Designing a minibinder against a DUF3168 domain-containing protein from Coriobacteriales

Target sequence: MAWTTGVPDEARVVRDALRSLGYANAYDAPVAPRLCTEPIVVSMGDWERECRQDDGSERGRRALLAHVCCDDRTDARVTAREVSRGLRGIDWAHAAAPPRMRIVACDVGLPRLYGRDRSGRWVWDVGMTMTVVVQDG

Starting binder sequence: SKWRLIMSTLKDEALVDELYKAGMKLYEKTKKKRFPFDPGAWTEAKGYEVNAEIYTDKDGNKILKIYAVKDGKQYKIQYIEEDDQ

Backbone model:
Amino acid sequence: MAWTTGVPDEARVVRDALRSLGYANAYDAPVAPRLCTEPIVVSMGDWERECRQDDGSERGRRALLAHVCCDDRTDARVTAREVSRGLRGIDWAHAAAPPRMRIVACDVGLPRLYGRDRSGRWVWDVGMTMTVVVQDG
Amino acid sequence: SKWRLIMSTLKDEALVDELYKAGMKLYEKTKKKRFPFDPGAWTEAKGYEVNAEIYTDKDGNKILKIYAVKDGKQYKIQYIEEDDQ
């Protein structure tokens, strides 16, 4: 199924970046625990418009979270630190992106403990703010 | 406010409506949290496991995304929030 209106491109960009770093368990959508017990789930936050550029495109910032889920408490913390470091090391200006999107930058934060989810897994959140330019379509 | 269906990978309209009700109920319970998304906050409806998230698109519209899983297959349903006027 091709994704169209309302599909978050930024979360997919981060998922693909995580997969390129070797995290095959990265998703840009919730995944049921019985399908993947220790996923990295990328969720979309708010969009904040900065400006419209000379060519008619729009520049803005997208809030994102990578939720690192692990059964083991120590594994969750260690994995989240590795994920944060890996994401910070990406050359975001040249990362793969959809045709109508150009990534300017992605600020990657330090991991923060969320706690335990309803399935009892340990969850650490890696926050991100991605600055992108999007062509109207 | 009302929510309008904008995309579904499921074709059964009655089923989609039931999954919407479950997803909206889950969203209403979690919308006050720091991020209104919990990776383990799955509920059940019509034999599907259901989760939901919401975000704001670049035009300021709230988008509700509902994820439904059955028999190892995941489906996506999306709604846009309409003005209440």

All structures and binding effects below were computed, and only experiments could confirm them.

Round 1. With Tyr55Phe/Asp57Met/Gln74Tyr applied to the binder, predicted binding went down. Binder Tyr55 had hydrogen-bonded to the backbone of target Gly6, and binder Gln74 to that of target Pro30, while binder Asp57 only grazed the target. The variant could not be placed reliably. Losing the tyrosine hydroxyl or the glutamine amide may have mattered, but neither was tested alone. The starting design remained the template, the design on which the next changes were made.

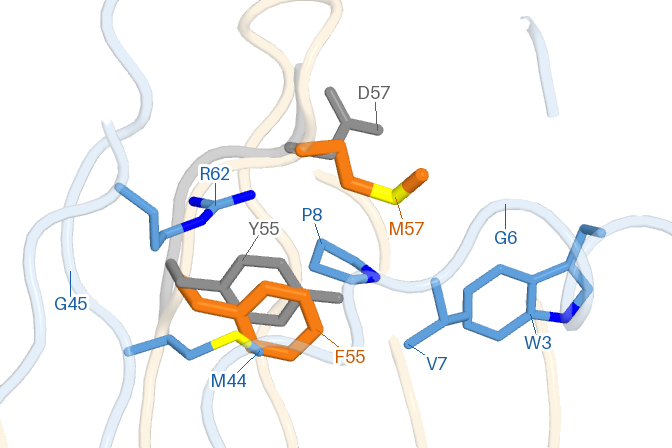
Tyr55Phe and Asp57Met near target Gly6, Met44 and Arg62, with old side chains in gray, new ones in orange and target residues in blue. Throughout, dashed lines are the polar contacts of just the one model drawn; the discussion ignores those that don't recur across predictions.

Round 2. The Phe35Asp variant was expected to bind more weakly than the template. Phe35, in a binder loop, had rested against target Leu65, and with aspartate there no dependable binding arrangement emerged. At this stage the interface may have needed that hydrophobic contact. The change was dropped.

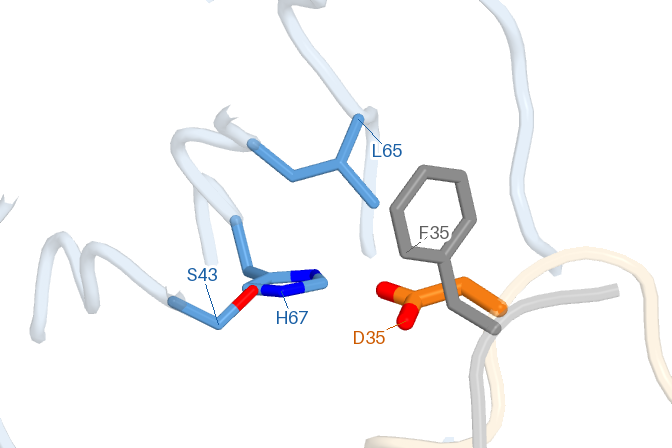
Phe35Asp beside target Ser43, Leu65 and His67.

Round 3. For Met7Lys/Lys29Ala/Lys58Arg, binding was expected to stay about level with the template. In a binder loop, Arg58 kept the lysine's contact with target Trp47, added Val134 and switched its salt bridge from target Asp136 to Glu10, though it lay near the like-charged target Arg62. Binder position 7 lost its contact with target Trp3, and position 29 had no lasting contact either way. Gains and losses may have cancelled, and the template stood.

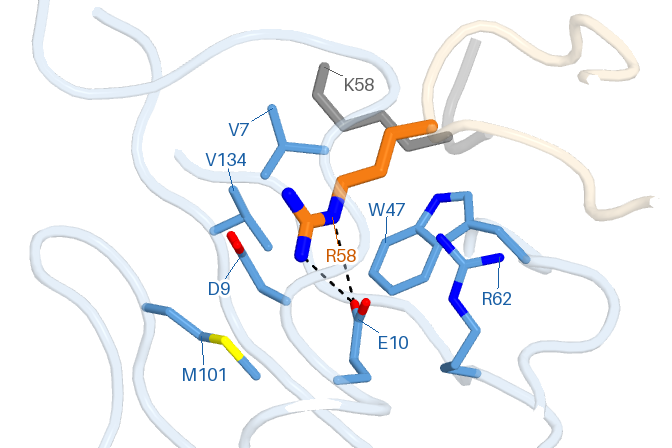
Lys58Arg among target Glu10, Trp47, Arg62 and Val134.

Round 4. Once Lys29Ala/Lys58Arg/Gln78Glu was made, the modelled interaction was strengthened, and this variant became the template. Binder Arg58 again paired with target Glu10, and lay against Pro8, Trp47 and Val134. Arginine's flat, charged tip can plausibly serve an acid and an aromatic ring together. Binder Gln78 had only skimmed the target's N-terminal stretch, and Glu78 made no lasting contact. Since round 3 also carried Arg58, keeping Met7 or adding Glu78 presumably made the difference between the two.

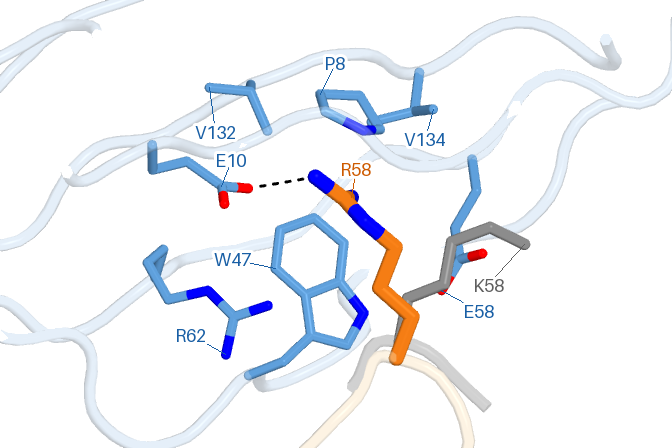
Lys58Arg with target Pro8, Glu10, Trp47 and Val134.

Round 5. With Thr9Glu/Glu44Ser/Glu53Met applied, predicted binding rose sharply, and all three changes were carried forward. On the binder's third strand, Glu53 had hardly reached target Ser43 and Met44, whereas Met53 settled against target Ala29, Pro30 and Ser43. A flexible, nonpolar side chain probably suited this patch better than a carboxylate, although the changes were not separated. Binder positions 9 and 44 had no lasting contacts. Elsewhere, binder Phe35 gained contact with target Met44, and the backbone of binder Pro39 hydrogen-bonded to target Arg121.

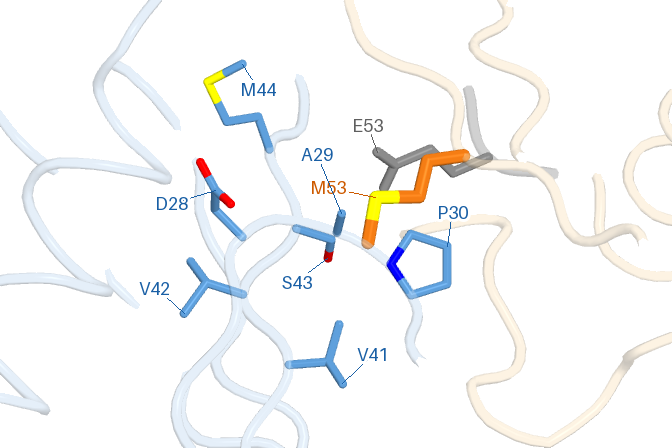
Glu53Met facing target Ala29, Pro30 and Ser43.

Round 6. The Phe35Asp variant of this template was expected to bind more strongly, and it was adopted. Binder Phe35 had covered target Met44, Gly45 and Ala63 through Leu65. Asp35 retained only Leu65 and sat near the like-charged target Asp125, so the contacts did not explain the gain. The same change had been unfavorable in round 2; perhaps the intervening changes had made the ring dispensable. A substitution's effect can depend on its background.

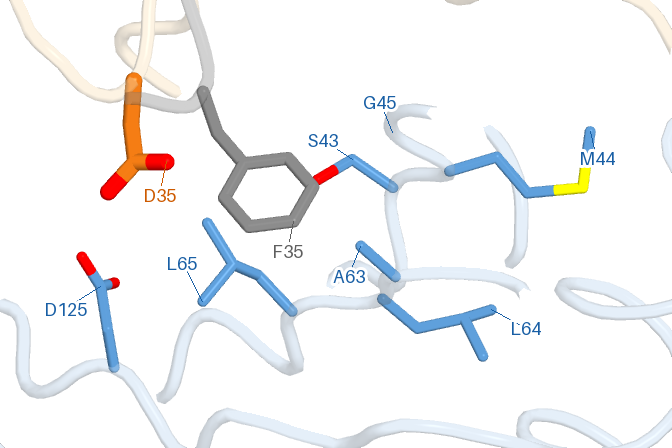
Phe35Asp near target Met44, Leu65 and Asp125.

Round 7. For Lys65Arg/Val69Leu/Ile80Leu, binding was expected to decrease, so the template was kept. These binder strand positions were marginal to the interface. Position 65 traded a faint touch on target Pro8 for one on Val7, Leu69 just reached target Ala32 and Leu35, and position 80 had no lasting contact. Binder Met53 also lost target Ala29, suggesting that conservative changes at the edge could disturb more central packing.

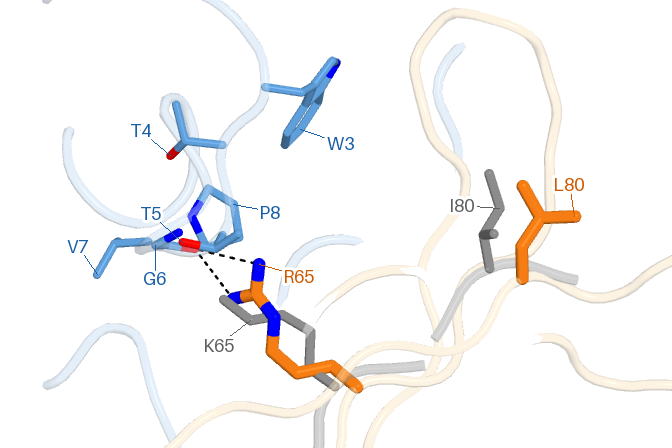
Lys65Arg and Ile80Leu near target Trp3 through Pro8.

Round 8. Once Phe37Trp/Pro39Asn/Tyr55Ile was made, the modelled interaction was severely undermined, and the variant was set aside. The binder shifted on the target. Its Trp37 reached target Cys69, Tyr114, Asp117 and Val123 but left Pro30, which Phe37 had covered. Binder Asn39 gave up the proline's packing on target His67, Cys69 and Val123, and Ile55 lacked the tyrosine's hydrogen bond to target Gly6. The larger ring's new contacts evidently did not make up for the losses.

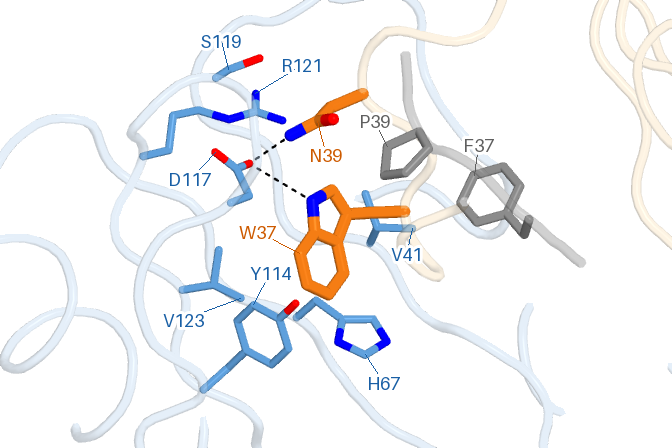
Phe37Trp and Pro39Asn near target His67, Asp117 and Val123, with the old binder overlaid on the new pose.

Round 9. With Gly23Ala/Ala52Leu/Ile54Val applied, predicted binding went up, giving a new template. Binder positions 23 and 52 made no lasting target contact, and position 54 merely brushed target Met44 before and after. However, binder Tyr55 and Arg58 both gained contact with target Pro8. The benefit was probably indirect: alanine favors a helix more than glycine does, and the two strand changes may have adjusted the binder's own packing.

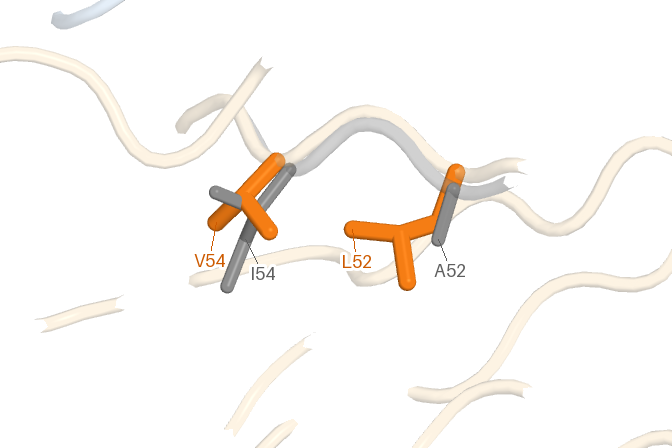
Ile54Val and Ala52Leu in the binder, with no target residue near enough to be drawn.

Round 10. The Trp42Lys/Met53Tyr/Arg58Ala variant was expected to bind far more weakly and was not kept. Binder Trp42 had lain along the target loop from Pro30 to Pro33, Met53 against target Ala29, Pro30 and Ser43, and Arg58 between target Glu10 and Trp47. No credible placement was found for the variant. Lysine and alanine could hardly replace the broad surfaces removed, but the loss could not be assigned to any one change.

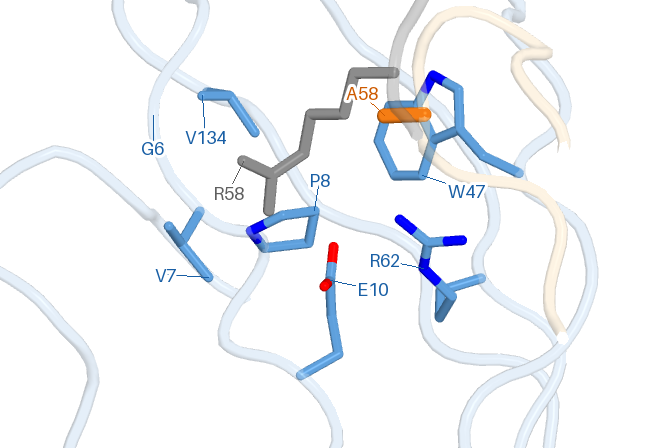
Arg58Ala near target Pro8, Glu10 and Trp47, with the variant overlaid on the template's pose.

Round 11. For Pro39Met/Arg58Lys/Tyr67His, binding was expected to fall steeply, and the template stood. The binder moved, with its Met39 lying on target Pro30 and Val41 instead of the proline's site at His67, Cys69 and Val123. Binder Lys58 paired with target Asp136 rather than Glu10 and lost Pro8. Binder His67, smaller than tyrosine, kept target Ala29 but lost Pro30. Each change gave up a contact, so all may have contributed.

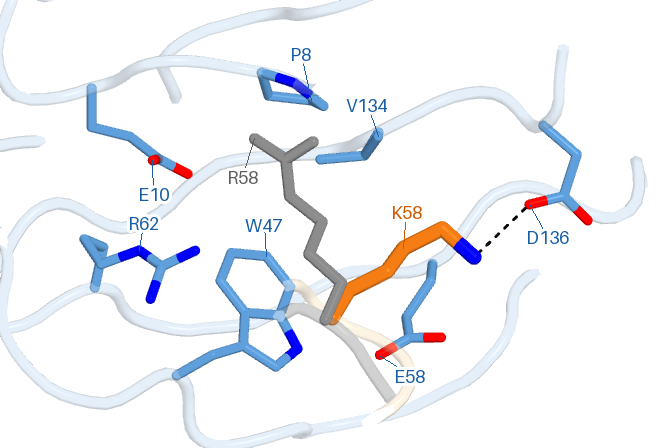
Arg58Lys among target Glu10, Trp47, Val134 and Asp136.

Round 12. Once Asn51Asp was made, the modelled interaction was greatly weakened, and the change was rejected. Both residues, on the binder's third strand, touched target Pro30, so the contacts alone gave no explanation. Asparagine and aspartate are nearly the same shape, which suggested that the cost lay in placing a negative charge against a nonpolar ring, or in losing the amide's hydrogen-bond donor.

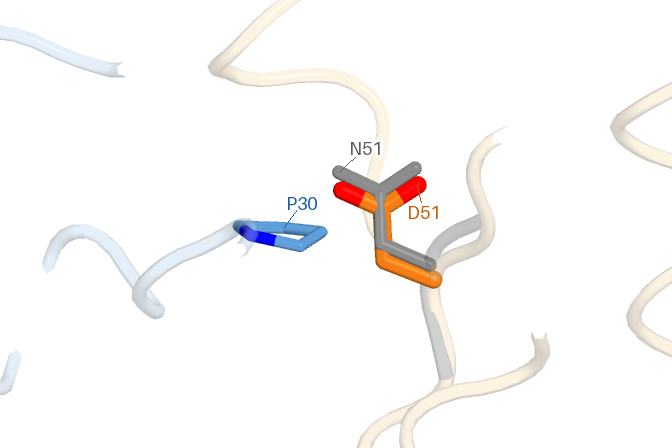
Asn51Asp next to target Pro30.

Round 13. With Arg34Asp applied, predicted binding stayed roughly flat, and the template was retained. Binder Arg34 had formed a salt bridge with target Asp125 while lying near the positive target Arg112. Asp34 made no lasting contact. Attraction and repulsion may have been removed together, or this loop's salt bridge may simply have been worth little.

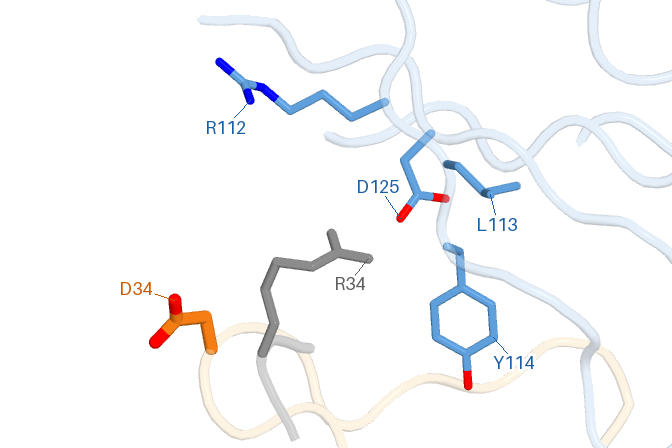
Arg34Asp near target Arg112 and Asp125.

Round 14. The Pro39Ala variant was expected to bind much more weakly and was discarded. Binder Pro39 had nestled against target His67, Cys69 and Val123, with a backbone hydrogen bond to Arg121, whereas alanine made only glancing contacts. Neighboring hydrogen bonds also disappeared, from binder Asp38 to target Arg118 and from binder Gly40 to target Asp117. This single change suggested that proline both filled the site and held the loop in shape, consistent with rounds 8 and 11.

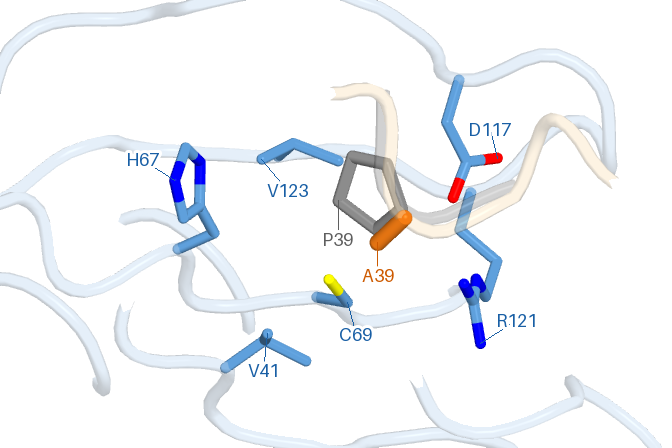
Pro39Ala facing target His67, Cys69, Arg121 and Val123.

Round 15. For Phe37Asn/Gly40Gln/Ala41Gln, binding was expected to decrease greatly, leaving the template unchanged. The binder shifted, and its Asn37 hydrogen-bonded to the backbone of target Met44 instead of covering Pro30, Val41 and His67. Binder Gln40 hydrogen-bonded to target Arg121 but lost the glycine's backbone bond to Asp117, and Gln41 scarcely reached target Arg118, where alanine had packed. The new polar contacts apparently could not replace an aromatic ring and a compact loop.

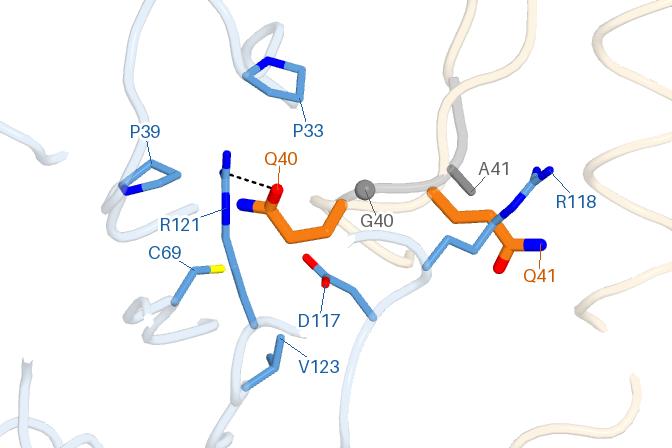
Gly40Gln and Ala41Gln near target Cys69, Asp117, Arg118 and Arg121.

Round 16. Once Ala29Asp/Pro39Asp/Arg58Glu was made, the modelled interaction was badly undermined, and the changes were dropped. In a shifted arrangement, binder Asp39 left the proline's site for target Pro33. Binder Glu58 still lay on target Trp47 and Val134, but faced Glu10 with a like charge instead of a salt bridge. Binder position 29 lost only a faint touch on target Arg118. Proline loss and charge reversal were both plausible causes.

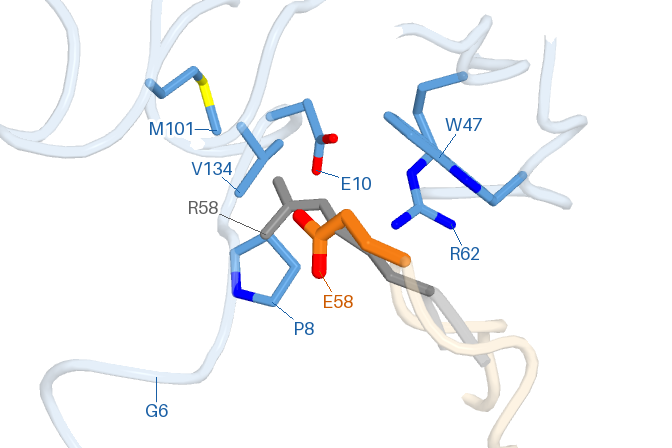
Arg58Glu among target Glu10, Trp47, Arg62 and Val134.

Round 17. With Ala41Leu/Tyr55Leu/Asp57Tyr applied, predicted binding dropped sharply, and the template was kept. Binder Leu41 met target Arg118 as alanine had, and Tyr57 gained target Val7. Binder Leu55, however, held only target Met44, losing the tyrosine's contacts with Pro8 and Gly45. Binder Thr56 also lost its backbone-to-backbone hydrogen bond with target Gly45, suggesting that the pairing of binder and target strands had loosened.

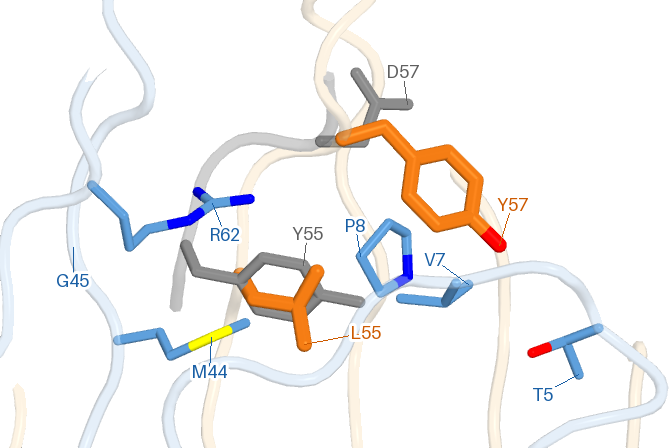
Tyr55Leu and Asp57Tyr near target Val7, Pro8, Met44 and Gly45.

The best design overall was the template from round 9, which combined the changes of rounds 4, 5, 6 and 9. It had a confidently modelled interface and was predicted to bind far better than the starting design.

Final binder sequence: SKWRLIMSELKDEALVDELYKAAMKLYEATKKKRDPFDPGAWTSAKGYEVNLMVYTDRDGNKILKIYAVKDGKQYKIEYIEEDDQ

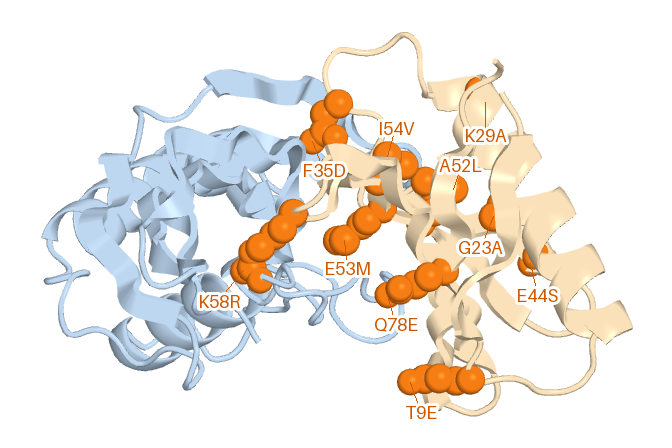
The whole final complex, with the target in pale blue, the binder in pale orange and side chains that differ from the start as orange spheres.

For this target, the predictions favored a compact binder loop with aromatic Phe37 on target Pro30, Val41 and His67, rigid Pro39 on target His67, Cys69 and Val123, and small residues at 40 and 41. They favored covering the target's Ala29 to Pro33 loop with binder Trp42, Met53, Tyr67 and an uncharged Asn51. Further along, they favored binder Tyr55 over target Pro8 and Met44, Thr56 pairing with the target strand at Gly45, and Arg58 joining target Glu10 and Trp47.

The evidence was most direct for binder Pro39 and Asn51, each changed alone; the other preferences rested on grouped changes or modelled contacts. Binder position 34 tolerated charge reversal, and aspartate at 35 was favored only after other changes were in place. The predictions argued against replacing Pro39, putting an acid at 51 or 58, or trading the binder's interface aromatics for smaller or more polar side chains.